# Substitutions in a minibinder against an SGNH hydrolase-type esterase domain

The binder covered a largely nonpolar patch of helix and proline-rich loop, bordered by arginines and histidines. That surface belongs to an SGNH hydrolase-type esterase domain-containing protein from Sphingomonadales.

Target sequence: MRIVFFGDSHAHALIRALNKSGDQSGLTAVDIRRIEDGKTNNKTILTNLAQSYPADHLFCCLGGTEYNLLGLIEADEPFDFLVTPDDTILPDRKPVPNGVIRSALAARMRSALGRMSEVRAQYSCPFTCVAPPPPFAHIDDTASLPRAFLPHLTKGIAPASVRRKLYMVQIGLLEAHCRAEGIGFLPAPVAVQDVDGFLLRNCWRNDPTHGNARYGAAVIGQMRDFQLA

Starting binder, 77 residues: MDELEEIKEALLEEIDDKMIKKLIKAMLEDSPETAKIFKALGITNKEEIKEYLRVILKAYASFQKRLNQFDDDFDDD

Co-folded model of the target and the binder:
């Protein structure tokens, strides 16, 4: 059984896990931005993926950062919102309807969903979307953020509760997309989440927007279990 | 609940802009959450909803600006 995982930045947790174990067991994890010279929009690469990476099951995590683009860094006008009726809105924050948050994230996600569709179109095997990792409960060192975030760090990091709710919205949008398209969907493994749904600390990378090799190993195990079921 | 639906329908009839209509529909799609926000803020009539809508449209524009500050190809490694 040949299993291929295509991703971008989140592929590296899986790649690191595979390198660390030394056990590939018919699984290949690829950052599609780094095929050849690190370009993903090369027509040859996009039109020849199935030839270069033959697969009996294809897994994909493209994007998955959109909730962080919106709400990792505190907004100039801090906001909050409800995902469930039992949620609360933190004091001194502008209440925003959930539907407005969903609309903003859905619009941004269209690019990554489009890239996922282009990859899927090159294959005829089963296709499963893999969720990005949940957020960290704490972000103490802002210098370790991806460089793209640093120029925008004017009011620090948004509260964990807001960041977790944004993740829930993005996962809900992703799952709904998969259901509508008739493709599989794997949420982040329960075993790497705390009781509140944040990524367990032993799965944290220094970059607080990514999971480490332990997280990657858990995702690999989940993917192998899913394709056997 | 019936008051919220009547206000929504009245606002949609007054507004020609497709984008604004989509946002109002999205804003009220999850009515239990929106109703809780309106009750917490004491919003009970069409004029108060219009004022809140202006605030929310500014917030949506701000969200789009934040999201567009990042290129599609940015390296988040």
């Amino acid at each position: 059984m040949r299993i291929v995982f295509f991703g971008d930045s989140h592929a590296h947790a899986l790649i690191r896990a595979l390198n660390k174990s030394g056990d590939q067991s018919g699984l290949t994890a690829v950052d599609i931005r780094r095929i050849e010279d690190g370009k993903t929009n090369n027509k040859t690469i996009l039109t020849n993926l199935a030839q270069s990476y033959p697969a009996d099951h294809l897994f994909c995590c493209l994007g998955g950062t959109e909730y962080n683009l919106l709400g990792l860094i505190e907004a100039d006008e801090p906001f909050d919102f409800l995902v469930t009726p039992d949620d609360t809105i933190l004091p001194d924050r502008k209440p925003v309807p959930n539907g407005v948050i969903r609309s903003a994230l859905a619009a941004r996600m269209r690019s990554a969903l489009g890239r996922m569709s282009e990859v899927r179109a090159q294959y005829s095997c089963p296709f499963t979307c893999v969720a990005p990792p949940p957020p960290f409960a704490h972000i103490d060192d802002t210098a370790s953020l991806p460089r793209a975030f640093l120029p925008h760090l004017t009011k620090g990091i948004a509260p964990a509760s807001v960041r977790r709710k944004l993740y829930m919205v993005q996962i809900g949008l992703l799952e709904a997309h998969c259901r509508a398209e008739g493709i599989g969907f794997l949420p982040a493994p329960v075993a790497v989440q705390d009781v509140d749904g944040f990524l367990l600390r032993n799965c944290w990378r220094n970059d607080p927007t990514h999971g480490n090799a332990r997280y990657g190993a858990a995702v690999i195990g989940q993917m192998r279990d899913f394709q056997l079921a | 609940m019936d008051e919220l639906e009547e206000i929504k329908e009245a606002l949609l009839e007054e507004i020609d802009d497709k984008m604004i209509k989509k946002l109002i529909k999205a804003m009220l799609e999850d009515s239990p959450e929106t109703a809780k926000i309106f009750k917490a803020l004491g919003i009970t009539n069409k004029e108060e909803i219009k004022e809140y809508l202006r605030v929310i449209l500014k917030a949506y524009a701000s969200f789009q600006k934040r999201l567009n500050q990042f290129d599609d190809d940015f390296d988040d490694d």

All structures and binding changes here came from a prediction model, not from laboratory measurement. Each design was built on and compared with the reference, the best design up to that point, initially the starting binder.

## 1. T34L

The T34L variant was predicted to bind about as well as the reference. In binder helix 3, threonine had made no steady target contact, whereas leucine reached target P97. This added nonpolar contact brought no evident benefit.

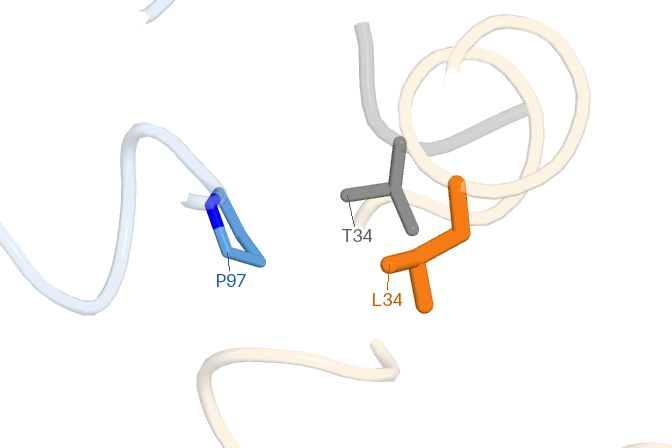
T34L beside target P97, with the old side chain gray, the new one orange and target residues blue. These views use one predicted model apiece and draw its polar contacts as dashes; only those that persist from model to model count as bonds in the text.

## 2. F63Q

With F63Q, modelled binding dropped sharply. The helix 4 phenylalanine had nestled among target L70, F79, V96, V100, I101 and A104. Polar glutamine probably suited that hydrophobic pocket poorly, though the variant could not be placed reliably enough to read its contacts.

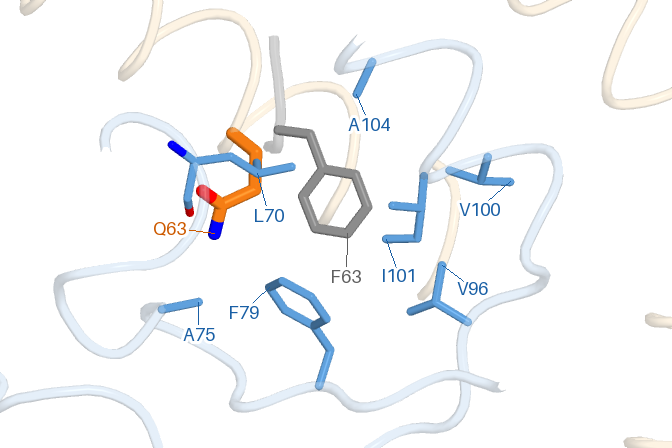
F63Q with target L70, F79, V96, V100, I101 and A104.

## 3. E33V and R66I

Together, E33V and R66I made the predicted interaction much weaker. In helix 3, valine lost the glutamate's contact with target L82. In helix 4, arginine had hydrogen-bonded to the backbone of target L70, I73 and E74, which isoleucine's side chain cannot do; it merely rested against L70. The binder also lost contacts with target P95. The missing hydrogen bonds were a plausible cause, but neither substitution was isolated.

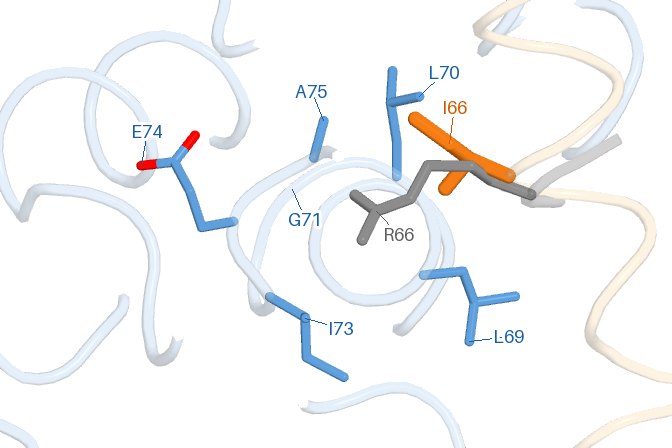
R66I with target L70, I73, E74 and A75.

## 4. Y52V

Given Y52V, the model expected greatly diminished binding. The helix 4 tyrosine had lain against target P97 and hydrogen-bonded to the backbone of P95. Valine, short and without a hydroxyl, did neither, and binder I37 and L41 also left P95. Tyrosine apparently anchored this loop.

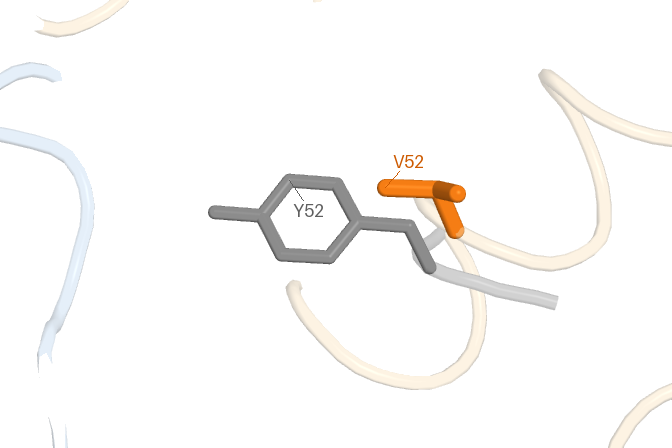
Y52V, with the old binder overlaid on the new pose and no target residue near enough to draw.

## 5. I56V

Against the reference, I56V ranked about equally for predicted binding. Shortening this helix 4 side chain kept its contact with target P97 but gave up V96 and V100, which seemed dispensable here.

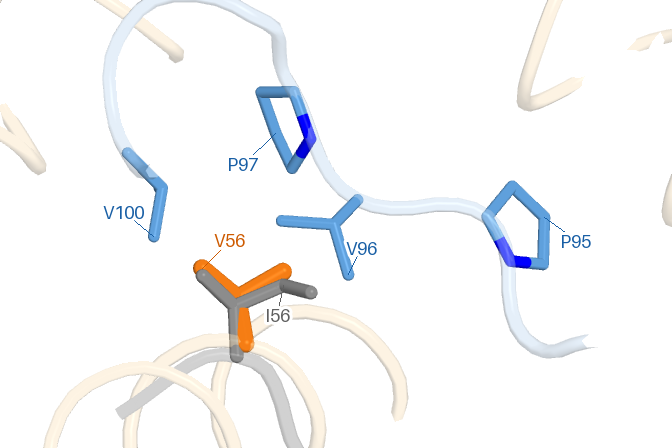
I56V with target V96, P97 and V100.

## 6. E33I

For E33I, the computed interface bound much as before. Glutamate had touched target L82, while isoleucine spread along L82, V83, T84 and P85. Binder I37 meanwhile lost target P95, possibly offsetting the wider coverage.

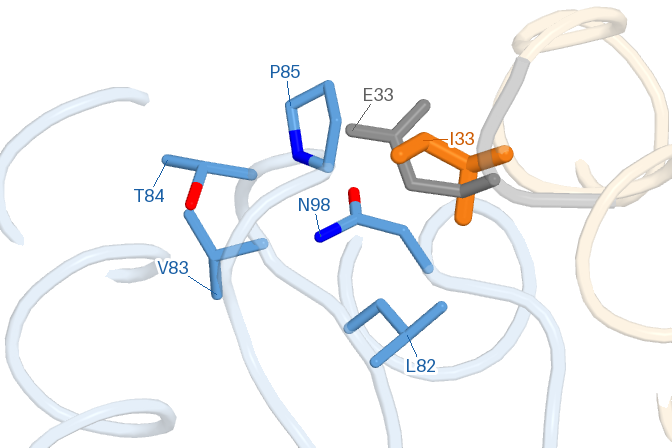
E33I with target L82, V83, T84 and P85.

## 7. A26L and F70E

With A26L and F70E, modelled binding held roughly steady. In helix 2, alanine had sat against target G99; leucine only grazed G99 and S103. In the binder's tail, phenylalanine had contacted target L69, A148, F149 and H152, whereas glutamate just brushed L69 and R108. The pose shifted, and binder D71 replaced D72 in a salt bridge to target R108, perhaps compensating.

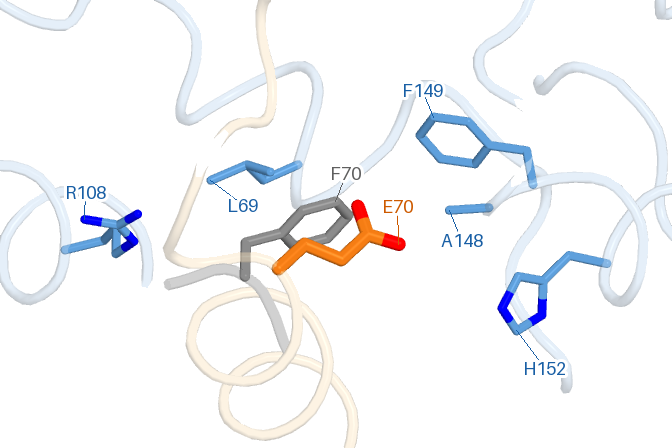
F70E with target L69, R108, A148, F149 and H152.

## 8. Y60I and F63L

Relative to the reference, Y60I with F63L made the predicted interaction far weaker. At binder position 60 in helix 4, isoleucine kept target V100 but lost the tyrosine's contacts with S103 and A104. Leucine at 63 reached only target L70 and F79. The smaller side chains probably underfilled this surface, although their separate effects were unknown.

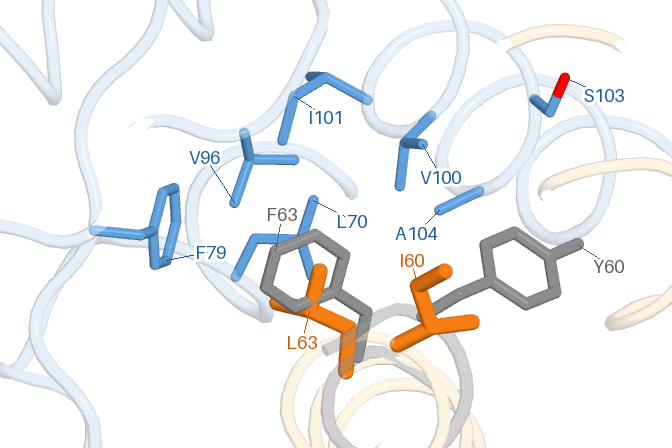
F63L and Y60I with target L70, F79, V100, S103 and A104.

## 9. E29Q and D72E

Given E29Q and D72E, expected binding was essentially unaltered. Neutral glutamine in the loop after binder helix 2 lost the salt bridge to target R102. The longer acid in the tail kept its bridge to target R108 and added a hydrogen bond to S111. Either both changes mattered little or they cancelled.

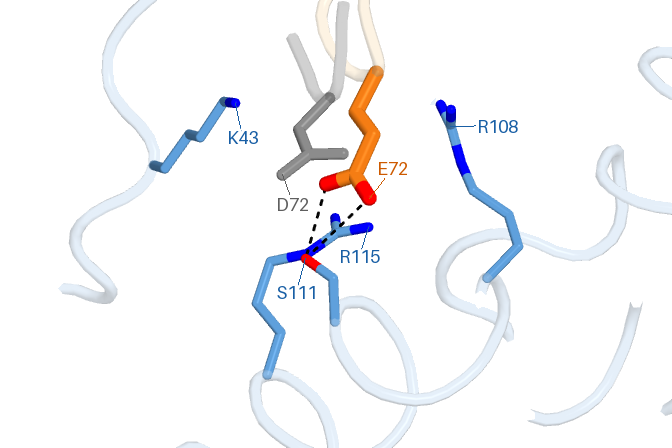
D72E with target R108 and S111.

## 10. L67W and D72E

The L67W and D72E pair ranked far below the reference for predicted binding. In helix 4, tryptophan kept leucine's contacts with target L69, L70 and R108 but exchanged A104 for L105. Binder E72 lost steady contact, and binder F63 lost target V96. Since design 9 had tolerated D72E, crowding by tryptophan was the likelier explanation.

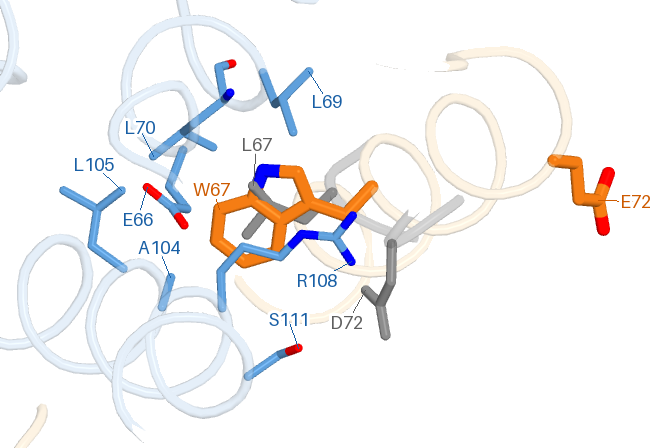
L67W and D72E with target L69, L70, A104, L105 and R108.

## 11. F70V

The F70V variant was predicted to bind about the same. Valine kept none of the ring's steady contacts, although binder R66 picked up target H152. As in design 7, the phenylalanine seemed less important than its extensive packing implied.

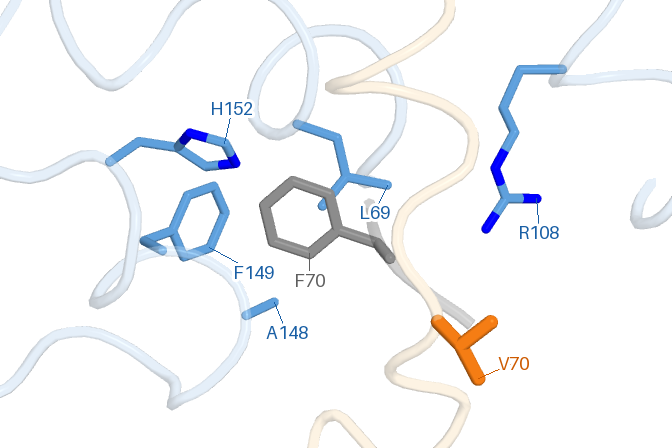
F70V with target L69, A148, F149 and H152.

## 12. I37Y

With I37Y, modelled binding dropped. The helix 3 isoleucine had touched target P95. Tyrosine instead met target L82, V96 and P97 and hydrogen-bonded to the backbone of V96 and N98. These richer contacts did not explain the decline, though the bulky ring may have fitted awkwardly.

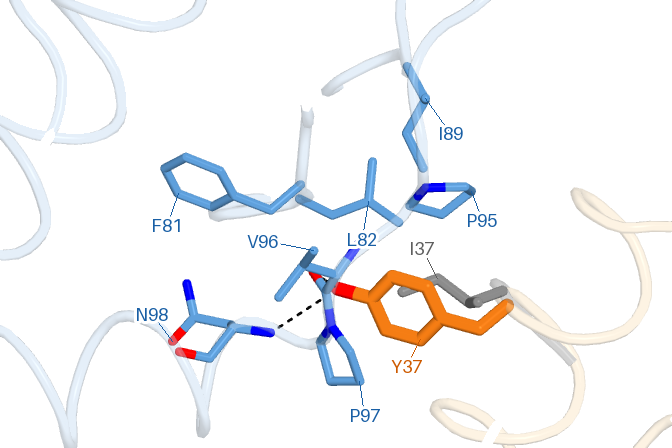
I37Y with target L82, P95, V96, P97 and N98.

## 13. D76E

D76E left the predicted interaction neither clearly stronger nor weaker. The tail aspartate had hydrogen-bonded to target S9, paired with R33 and touched P146 and H210. Glutamate only lay against S9, and binder D75 lost its bridges to target R33 and R34. These charge pairs apparently contributed little.

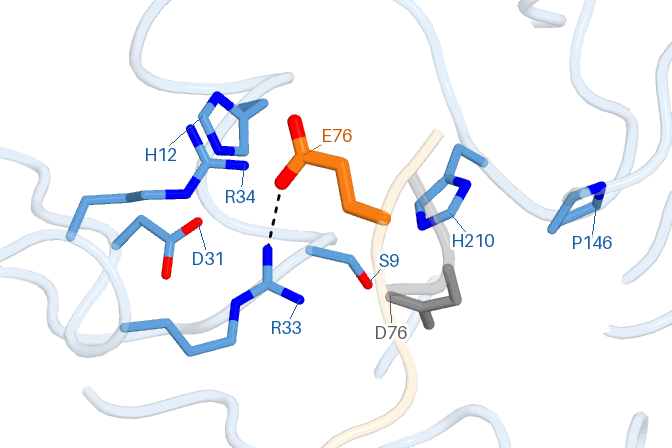
D76E with target S9, R33, R34, P146 and H210.

## 14. I37L and N68G

Given I37L and N68G, the model expected greatly improved binding, and this design became the reference. Leucine contacted target P97 where isoleucine had met P95. Position 68 in binder helix 4 made no steady contact as asparagine or glycine. Binder A26, P32 and E33 gained contacts with target V100, P85 and V83, respectively. Leucine may have seated helix 3 better, or glycine may have loosened the end of helix 4; the two were not separated.

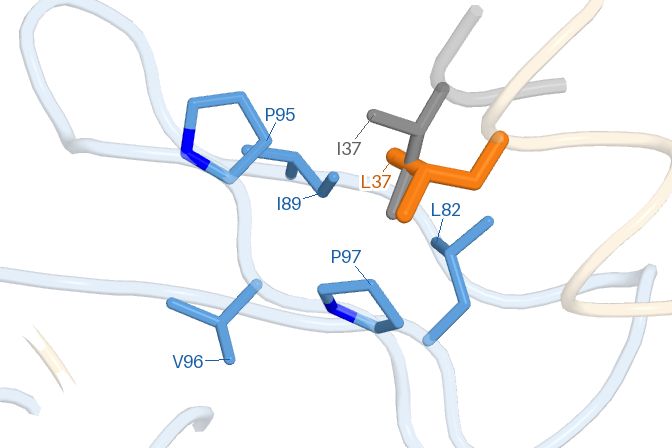
I37L with target P95 and P97.

## 15. P32G and F70Y

Against the new reference, P32G with F70Y ranked far lower for predicted binding. Glycine lost the proline's contact with target P85, as did binder K36, while tyrosine reproduced the phenylalanine's contacts. Added flexibility at the start of helix 3 was therefore the likelier cause, though it was not tested alone.

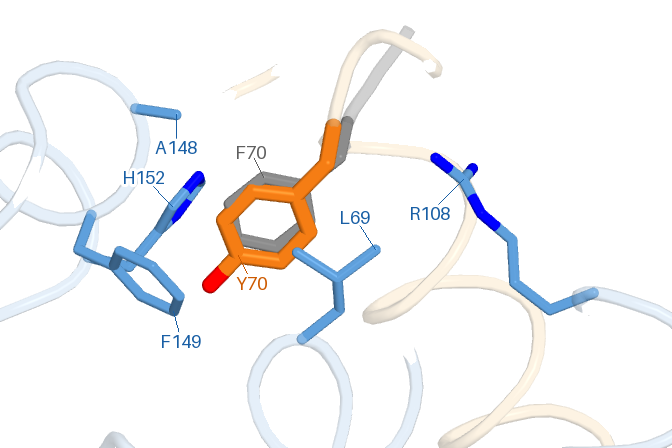
F70Y with target L69, A148, F149 and H152.

## 16. D77F

The D77F variant was predicted to bind better and became the reference, retaining I37L and N68G. The terminal aspartate had touched target S9 and paired with R33, but also sat near the like-charged target D31. Phenylalanine lay against target H210 instead. Ring packing and relief of repulsion plausibly outweighed the lost salt bridge.

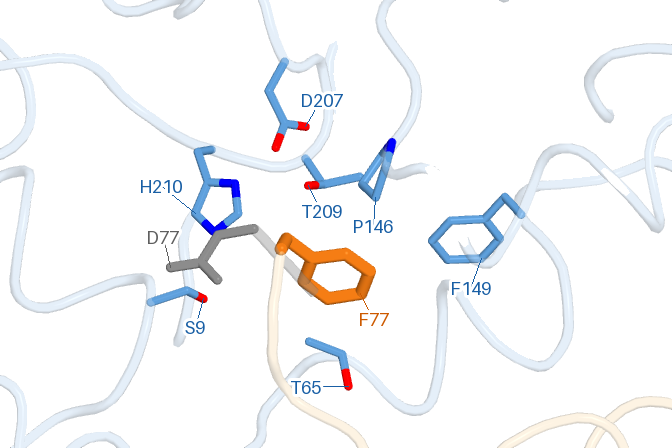
D77F with target S9 and H210.

## 17. A26L and E33I

With A26L and E33I, modelled binding fell steeply. Leucine kept target G99 but lost the alanine's contact with V100. Isoleucine covered target L82 through P85, as glutamate now did, but could not keep its hydrogen bond to N98. Binder P32 also left target P85. Both substitutions had been tolerated in designs 6 and 7, suggesting that their combination, or the newer reference's fit, was less forgiving.

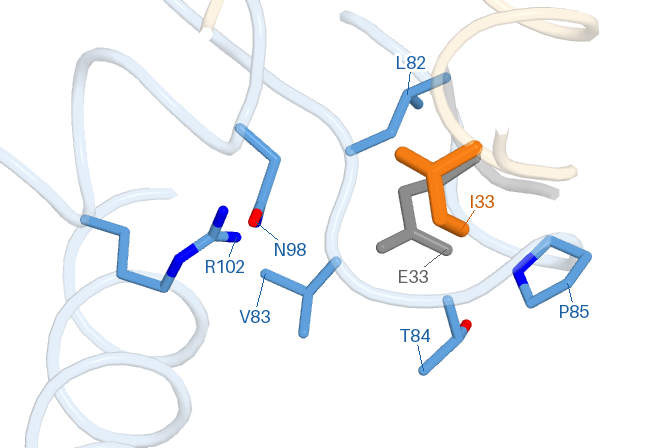
E33I with target L82, V83, T84, P85 and N98.

## 18. K36R

Relative to the reference, K36R made the predicted interaction weaker. In helix 3, arginine kept lysine's packing with target L82 and P85 and its hydrogen bonds to the P85 and D87 backbone, adding one to T84. However, binder P32 and E33 lost target P85, and binder A26 lost G99. The larger charged group may have displaced its neighbours.

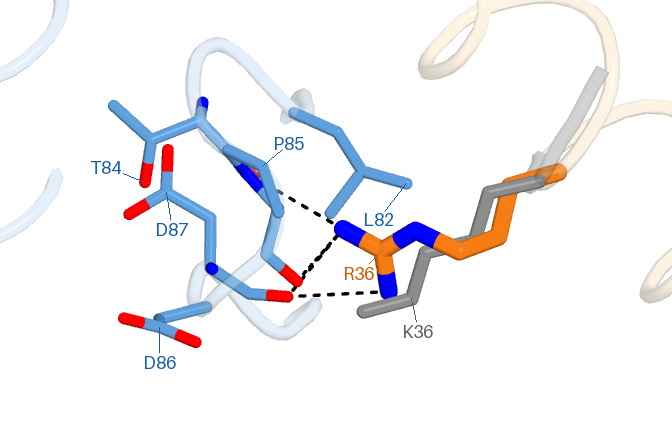
K36R with target L82, T84, P85 and D87.

## What the predictions favor

Design 16, carrying I37L, N68G and D77F, was the best overall. Its interface was modelled with confidence, and its predicted binding far exceeded the starting binder's.

Final sequence: MDELEEIKEALLEEIDDKMIKKLIKAMLEDSPETAKLFKALGITNKEEIKEYLRVILKAYASFQKRLGQFDDDFDDF

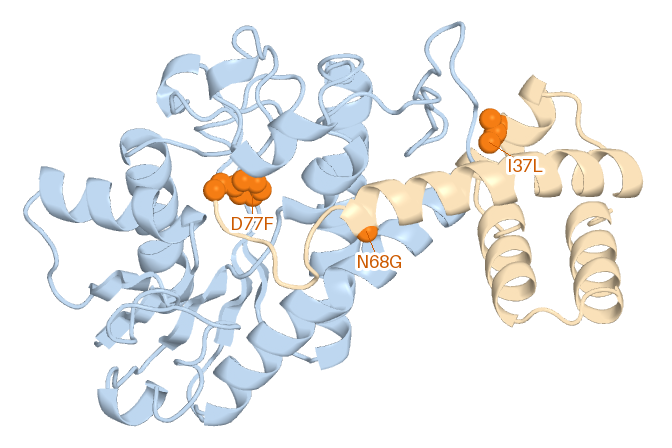
The final complex, with the target pale blue, the binder pale orange and side chains that differ from the start as orange spheres.

The predictions favor an interface built on binder helix 4. Y52 supplies a ring and hydroxyl for the target's P95–P97 loop, and F63 fills the hydrophobic pocket. Evidence from paired substitutions also supports a large aromatic at binder position 60, arginine at 66 to bond with the target backbone, and leucine rather than tryptophan at 67.

Elsewhere on the binder, they favor leucine at 37 together with glycine at 68, lysine at 36, and phenylalanine rather than aspartate at 77, beside target H210. With less certainty, they favor keeping binder A26, P32 and E33. Binder positions 34, 56, 70 and 76 tolerated the single substitutions tried in the starting design.

The changes to avoid are shrinking the helix 4 aromatics, putting a polar side chain in the pocket, and adding bulk at binder positions 36, 37 or 67, where new contacts did not translate into better predicted binding.